# Fitting a minibinder to an acidic site on an OmpA family protein

A surface made largely of polar loops is hard to bind. Its charged and hydrogen-bonding groups are already well served by water, and a binder must repay the cost of displacing that water with suitable partners and a close fit. The site considered here, on an OmpA family protein from a Myxococcales bacterium, posed that problem with several acidic side chains spread over loops and a short stretch of helix. The starting design was a helical minibinder of 84 residues, rich in lysine and arginine.

Target sequence, possibly one domain of the protein: MLRKYILILSVLSLTAFAGCKKGETETTTPEPEPTPEPAPEPEPEADEENGVRFEGARLVIPRHIQFATGSDEILPESGPLLDSITALLRRARSVDTLHVTGHTDQRGSEEDNQSLSERRAAAVVAALRERGLTLEIDSAGRGESEPLCTDNTPECDERNRRVEFVVERRAE

Starting binder sequence: MAKKKGKGGKGGRRLRRLSKEERRFYNYLKRKVKKKIKKFKNPEELYKYMRRRFRRSELLRKFPDLLKAAVNYLYRVAKKKAKQ

Predicted complex (target, then binder):
Amino acid sequence: MLRKYILILSVLSLTAFAGCKKGETETTTPEPEPTPEPAPEPEPEADEENGVRFEGARLVIPRHIQFATGSDEILPESGPLLDSITALLRRARSVDTLHVTGHTDQRGSEEDNQSLSERRAAAVVAALRERGLTLEIDSAGRGESEPLCTDNTPECDERNRRVEFVVERRAE
Amino acid sequence: MAKKKGKGGKGGRRLRRLSKEERRFYNYLKRKVKKKIKKFKNPEELYKYMRRRFRRSELLRKFPDLLKAAVNYLYRVAKKKAKQ
């Protein structure tokens, strides 16, 4: 079995040099003039992913992460938003830590709202981890104590039901 | 001129004139205070609780007088109802 390789190698070597003569001259290829740079510099301009973008230290999102009523269960329609948040943060080399803060509307008890907002923030962190986000993340709940809107309307309640994202960037 | 300065009625603790934003926040604080008023013996304890709870609120930082005003108002209302 082992001798067969030797024969094959010998045959190939002989046939390759049957007087094929070519002018192997130095290709004097002075650098042709490819004026264009071969590669653009790293992409610095993409600080947005499907409407998710940085505004200073704050992450602006195009819509709220949705939860089941009175629950920390993230609804499936928020999956693409979480994907976009993850994708943007994976490209953000300067980010050291992500802070995730949950907020509620004014309905219910303060104790329940504190607990719910904490659990919602933690659920979001878990969902980002599941998507492969590896940077340092902490989470907190604020219940209803930091309202964006104080009107007694469903629209105001919807504005206040949110999760917010703030980044810390490493010092250079 | 004798431009009547908003001197308070009973207790002399009339709120200053409020902007729309201030009125919305004041009404919000009154709703929050109303939910808690029965759980506290006196306005000072409720005020301290609420001030700590809302310590990070930008609205409370911007309008710091409105929480105490809301607490004092709701305790006056509660006292008045208790005498009926």

All structures and statements about binding here come from computation, and none from experiment. Each mutant was made from the best design so far, called the reference, and compared with it.

## The binder residues facing the target's loops

The first mutant changed arginine 56 to tyrosine in a binder loop, and it was predicted to bind more weakly. Arg56 had formed a salt bridge with target Glu146 and lain against both that residue and the like-charged Arg142. Tyrosine removed the positive charge, but the mutant could not be docked reliably, so its contacts were unknown.

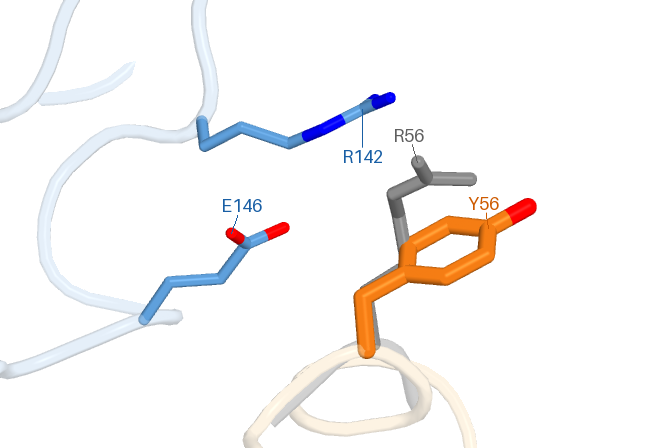
The site of arginine 56 to tyrosine, with the old side chain in gray, the new one in orange, and target residues Arg142 and Glu146 in blue. Dashes in these pictures mark polar contacts in a single prediction; the discussion ignores those that don't recur across predictions.

Changing tyrosine 28 to phenylalanine, in binder helix 1, increased predicted affinity. The ring still rested on target Gln106, Pro147 and Thr150, although the hydrogen bond to the Glu144 backbone was gone. Elsewhere, binder Arg53 gained a backbone hydrogen bond with target Ser145. The hydroxyl may have contributed too little to repay its removal from water. This mutant became the reference.

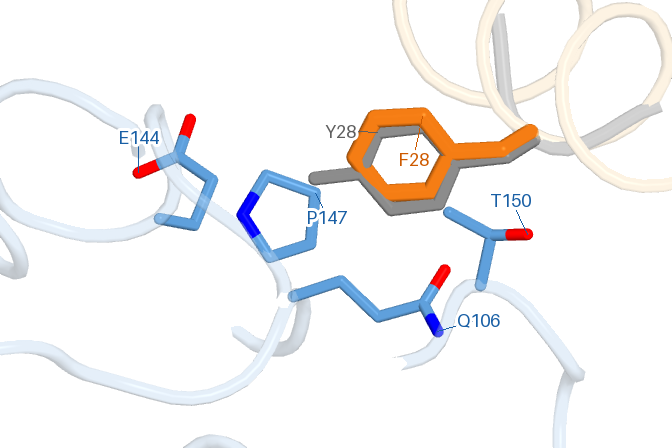
Tyrosine 28 to phenylalanine, shown with target Gln106, Glu144, Pro147 and Thr150.

With arginine 56 changed to lysine, the binder scored below the reference. In that reference, Arg56 lay against target Arg142 and Glu146 without its earlier salt bridge. Lysine lost the packing against Arg142 while remaining near its charge, and binder Arg55 also came near it. Positive charge alone was apparently no substitute for arginine's broad, flat guanidinium group.

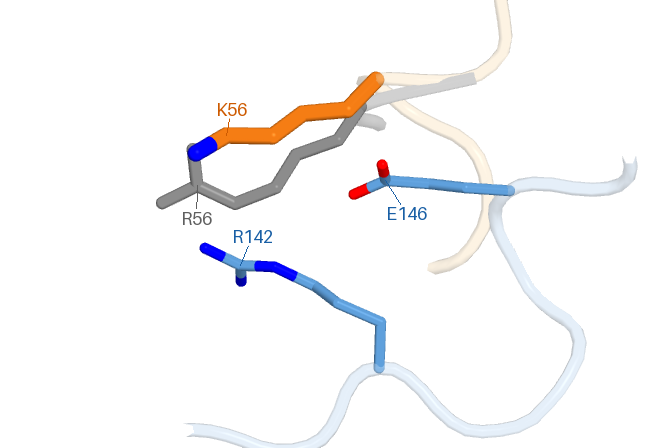
Arginine 56 to lysine, shown with target Arg142 and Glu146.

Predicted affinity decreased on changing leucine 59 to isoleucine in binder helix 3. Leucine only grazed target Pro147 and Thr150, and isoleucine extended this light contact to Leu148 and Cys149. Binder Arg56 even recovered its salt bridge with Glu146. These contacts did not explain the loss, though a side chain branched close to the backbone may have suited the helix less well.

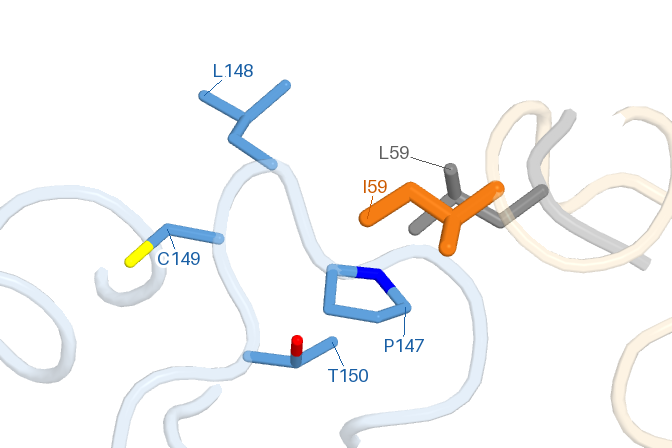
Leucine 59 to isoleucine, shown with target Pro147, Leu148, Cys149 and Thr150.

## The contact faces of helices 1 and 2

The mutation of arginine 53 to valine, in binder helix 2, gave a design predicted to bind more weakly. Arginine had made a salt bridge with target Glu144, a hydrogen bond with Gln114 and a backbone hydrogen bond with Ser145, while lying against Glu110 and Ser145. Valine kept only the packing on Glu110, presumably being too short and too nonpolar to connect the target's helix and loop.

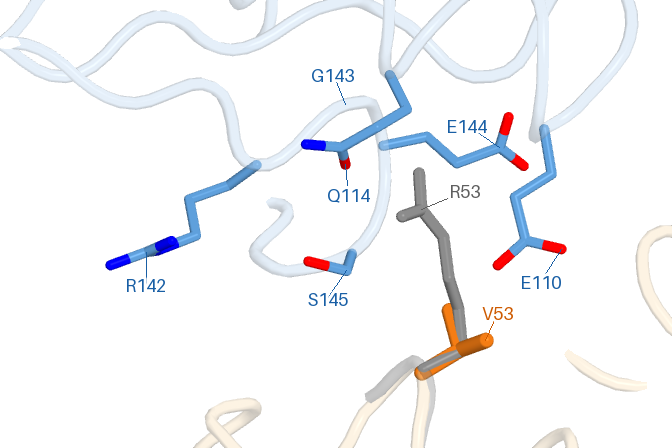
Arginine 53 to valine, shown with target residues including Glu110, Gln114, Glu144 and Ser145.

A mutant taking phenylalanine 28 to methionine scored far below the reference. Methionine touched the same target residues, Gln106, Pro147 and Thr150, but binder Arg31 lost its hydrogen bond to Gln106. A flexible chain probably filled this space less well than a rigid ring.

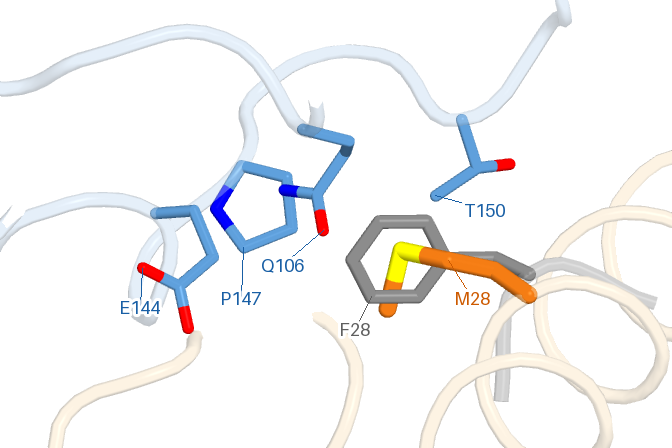
Phenylalanine 28 to methionine, shown with target Gln106, Glu144, Pro147 and Thr150.

Changing arginine 31 to tyrosine, one turn further along helix 1, sharply decreased predicted affinity. Arg31 had hydrogen-bonded to target Gln106 and the Thr150 backbone and rested against Asn152, linking separate loops. No dependable binding arrangement emerged for the mutant, leaving the ring's role uncertain.

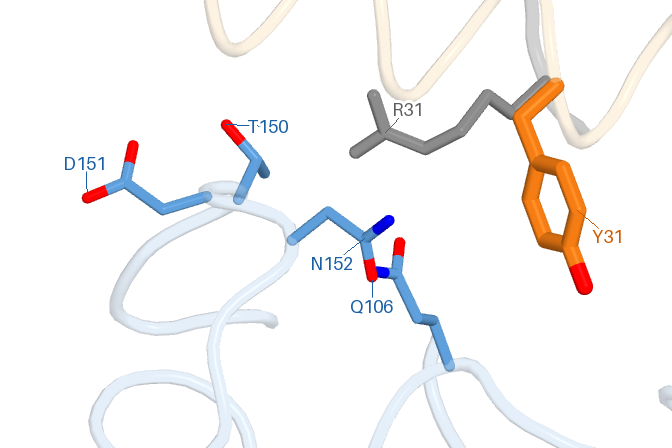
Arginine 31 to tyrosine, shown with target Gln106, Thr150, Asp151 and Asn152.

The charge reversal of arginine 53 to glutamate was predicted to bind much more weakly. Its place on the target could not be established, but arginine had sat by target Glu110 and Glu144, where another carboxylate would probably be repelled. That would explain why the penalty exceeded the one for neutral valine.

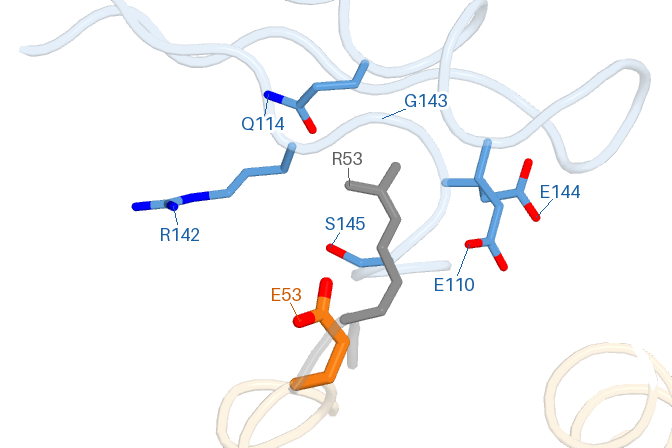
Arginine 53 to glutamate, shown with target residues including Glu110, Gln114, Glu144 and Ser145.

When arginine 31 was changed to glutamine, the design scored far below the reference. Glutamine can donate hydrogen bonds, as arginine had to target Gln106 and Thr150, but it is shorter and uncharged. The modelled complex was too uncertain to show whether either difference mattered.

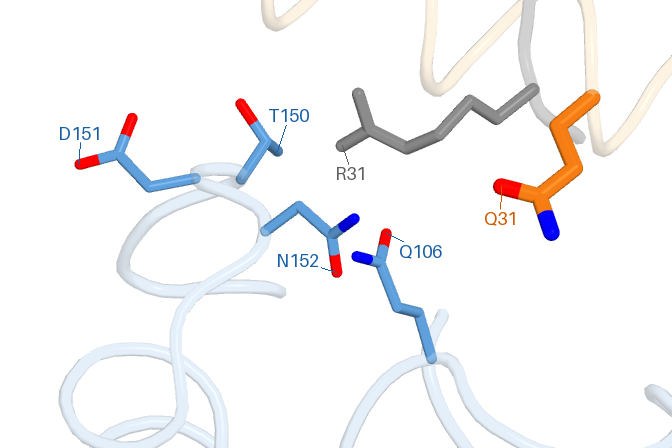
Arginine 31 to glutamine, shown with target Gln106, Thr150, Asp151 and Asn152.

Predicted affinity also fell steeply with arginine 31 changed to phenylalanine. This side chain could make none of arginine's hydrogen bonds, and the binder again lacked a credible placement. The two aromatic mutants thus fared similarly, with or without a hydroxyl.

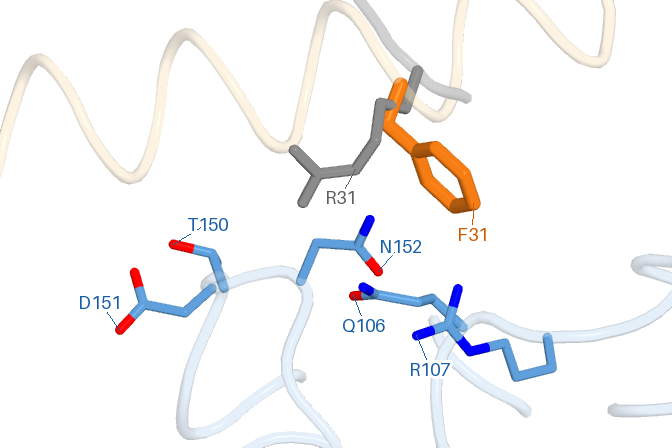
Arginine 31 to phenylalanine, shown with target Gln106, Arg107, Thr150, Asp151 and Asn152.

The mutant with lysine 36 changed to phenylalanine, in helix 1, was predicted to bind more weakly. Lysine had formed salt bridges with Glu110 and Glu111 on the target's helix. The ring preserved the packing against Glu110 but offered no countercharge, which suggested that this acidic pair needed more than a surface to lean on.

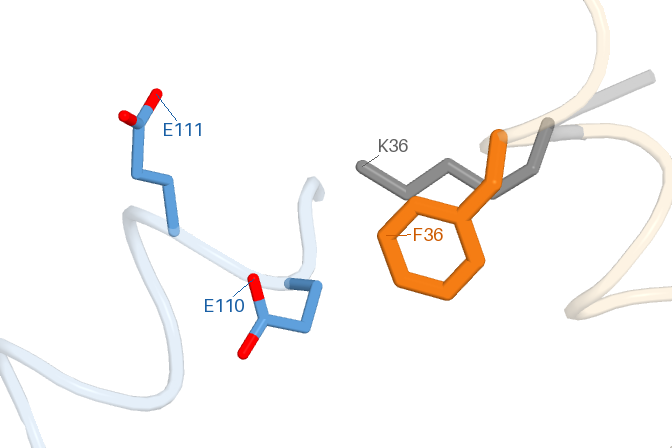
Lysine 36 to phenylalanine, shown with target Glu110 and Glu111.

## Along helix 1 and across to the binder's loop

Changing arginine 24 to asparagine in helix 1 gave a mutant predicted to bind more tightly. A salt bridge with target Asp151 gave way to a hydrogen bond and close packing with the same residue, and neighbouring binder Phe25 gained a backbone hydrogen bond with target Thr150. The shorter side chain may have let the helix settle more comfortably against this loop. Asn24 joined Phe28 in the new reference.

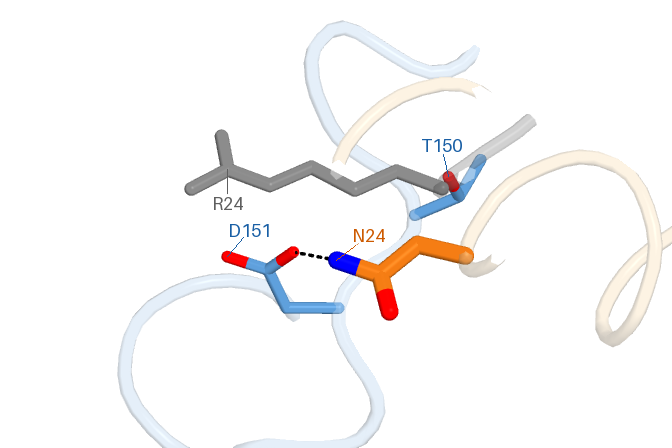
Arginine 24 to asparagine, shown with target Thr150 and Asp151.

A mutant changing lysine 32 to methionine, also in helix 1, scored above that reference. Methionine stayed against target Glu144 but gave up lysine's salt bridge to it and hydrogen bond to the Gln106 backbone. Binder Lys35 now bonded to that backbone, and binder Arg31 regained its contacts with Thr150 and Asn152, although Asn24 no longer packed against Asp151. Methionine perhaps supplied the useful bulk at a lower cost in displaced water, while its neighbours met the polar needs. The mutation was carried forward.

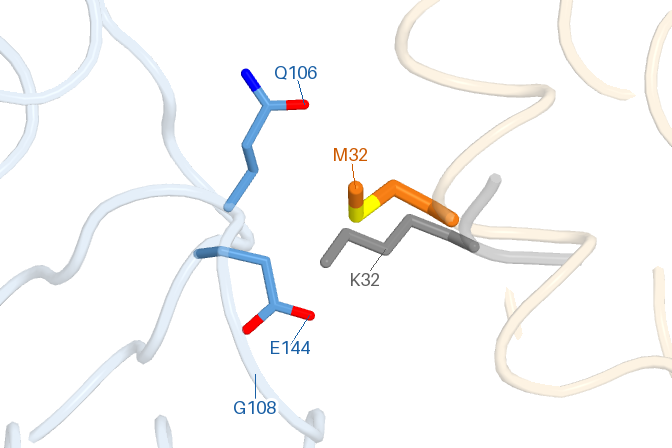
Lysine 32 to methionine, shown with target Gln106, Gly108 and Glu144.

In the binder's loop, changing arginine 56 to methionine decreased predicted affinity. Methionine still touched target Glu146 and removed this position's like-charge pairing with Arg142, but it lost the packing there, and binder Arg55 came near Arg142 instead. Together with the tyrosine and lysine mutants, this suggested that arginine's particular shape and charge outweighed any repulsion.

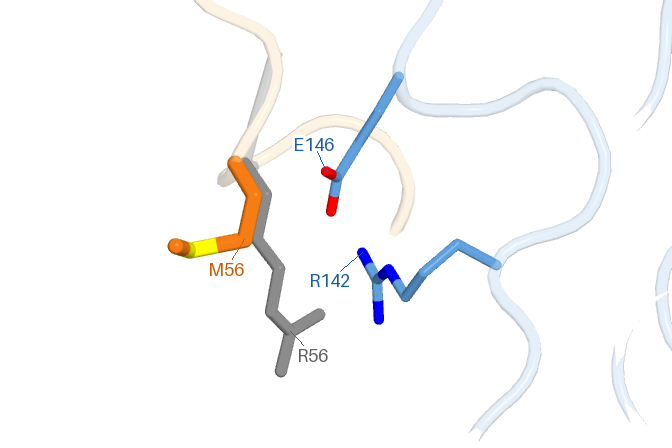
Arginine 56 to methionine, shown with target Arg142 and Glu146.

The mutation of phenylalanine 28 to leucine produced a binder that scored far below the reference. Leucine met the same target residues, and binder Phe25, Met32 and Leu59 gained packing on Thr150, Gln106 and Pro147, respectively. However, binder Phe25 and Arg31 lost their hydrogen bonds with Thr150. As with methionine, hydrophobicity alone seemed insufficient, and the ring may have held the surrounding polar contacts in register.

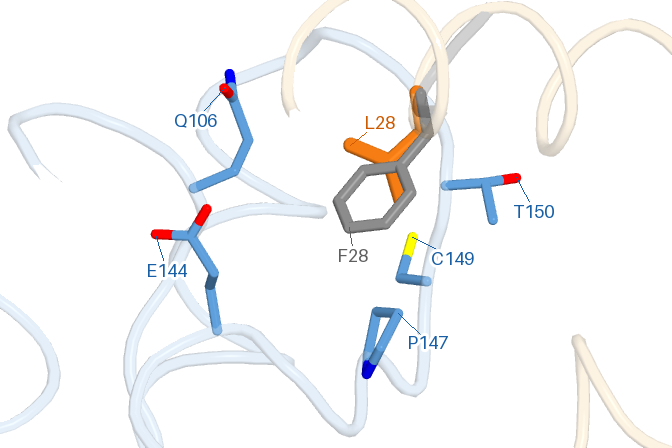
Phenylalanine 28 to leucine, shown with target residues including Gln106, Pro147 and Thr150.

With phenylalanine 28 changed to arginine, the binder was predicted to bind much more weakly. No trustworthy complex was obtained. A flexible, charged side chain was probably a poor match for the space that the ring had occupied against target Gln106, Pro147 and Thr150, despite the acidic residues nearby.

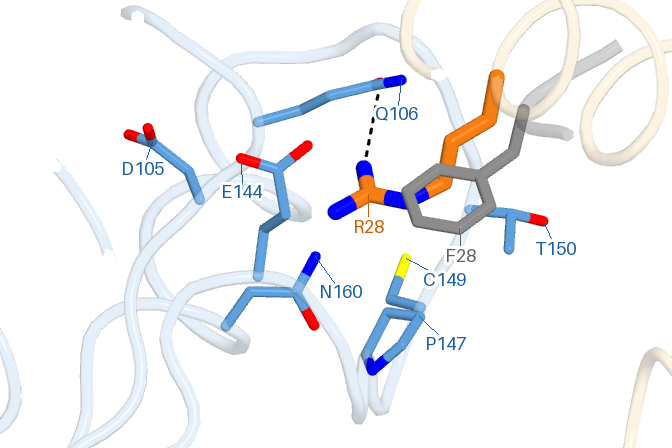
Phenylalanine 28 to arginine, shown with target residues including Asp105, Gln106, Glu144, Pro147 and Thr150.

Changing arginine 31 to glutamate left predicted affinity about unchanged. Arginine's contacts with target Gln106, Thr150 and Asn152 disappeared, and glutamate found no consistent partner, so the contacts did not account for the result. The earlier substitutions here had been made before Asn24 and Met32 were introduced, which might have mattered, but Arg31 could not be called indispensable. The reference kept its arginine.

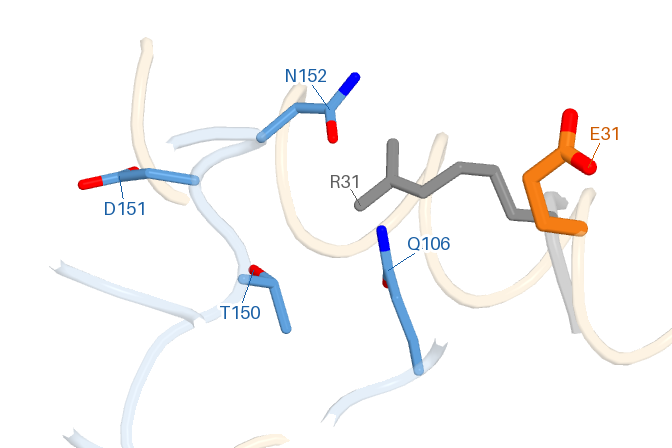
Arginine 31 to glutamate, shown with target Gln106, Thr150, Asp151 and Asn152.

## The interface as a whole

The best design combined arginine 24 to asparagine, tyrosine 28 to phenylalanine and lysine 32 to methionine, all in helix 1. It was predicted to bind far more tightly than the starting design, and its interface was modelled with confidence.

Final binder sequence: MAKKKGKGGKGGRRLRRLSKEERNFYNFLKRMVKKKIKKFKNPEELYKYMRRRFRRSELLRKFPDLLKAAVNYLYRVAKKKAKQ

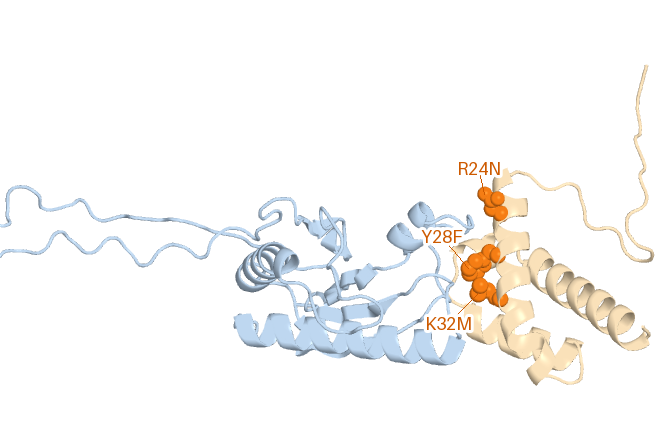
The final complex, with the target in pale blue, the binder in pale orange and the side chains that differ from the start as orange spheres.

The predictions favored a plain aromatic ring at binder position 28, set against target Gln106, Pro147 and Thr150. On either side they preferred neutral residues: a short polar asparagine at 24 for Asp151, and a nonpolar methionine at 32 against Glu144. An acidic neighbour on the target did not always call for a salt bridge.

Positive charge was favored elsewhere, with binder Lys36 facing target Glu110 and Glu111, Arg53 spanning Glu110, Gln114 and Glu144, and Arg56 lying against Arg142 and Glu146. Arginine at 31 linked target Gln106 to Thr150 and Asn152, though the glutamate result left its necessity in doubt. Binder Phe25, Lys35, Tyr49 and Phe54 also made contacts but were never varied.

The changes to avoid, according to the predictions, were above all nonaromatic side chains at 28, an acid at 53, and aromatic rings or glutamine at 31. Smaller predicted penalties came with hydrophobic residues at 36 or 53, each replacement tried at 56, and isoleucine in place of leucine at 59.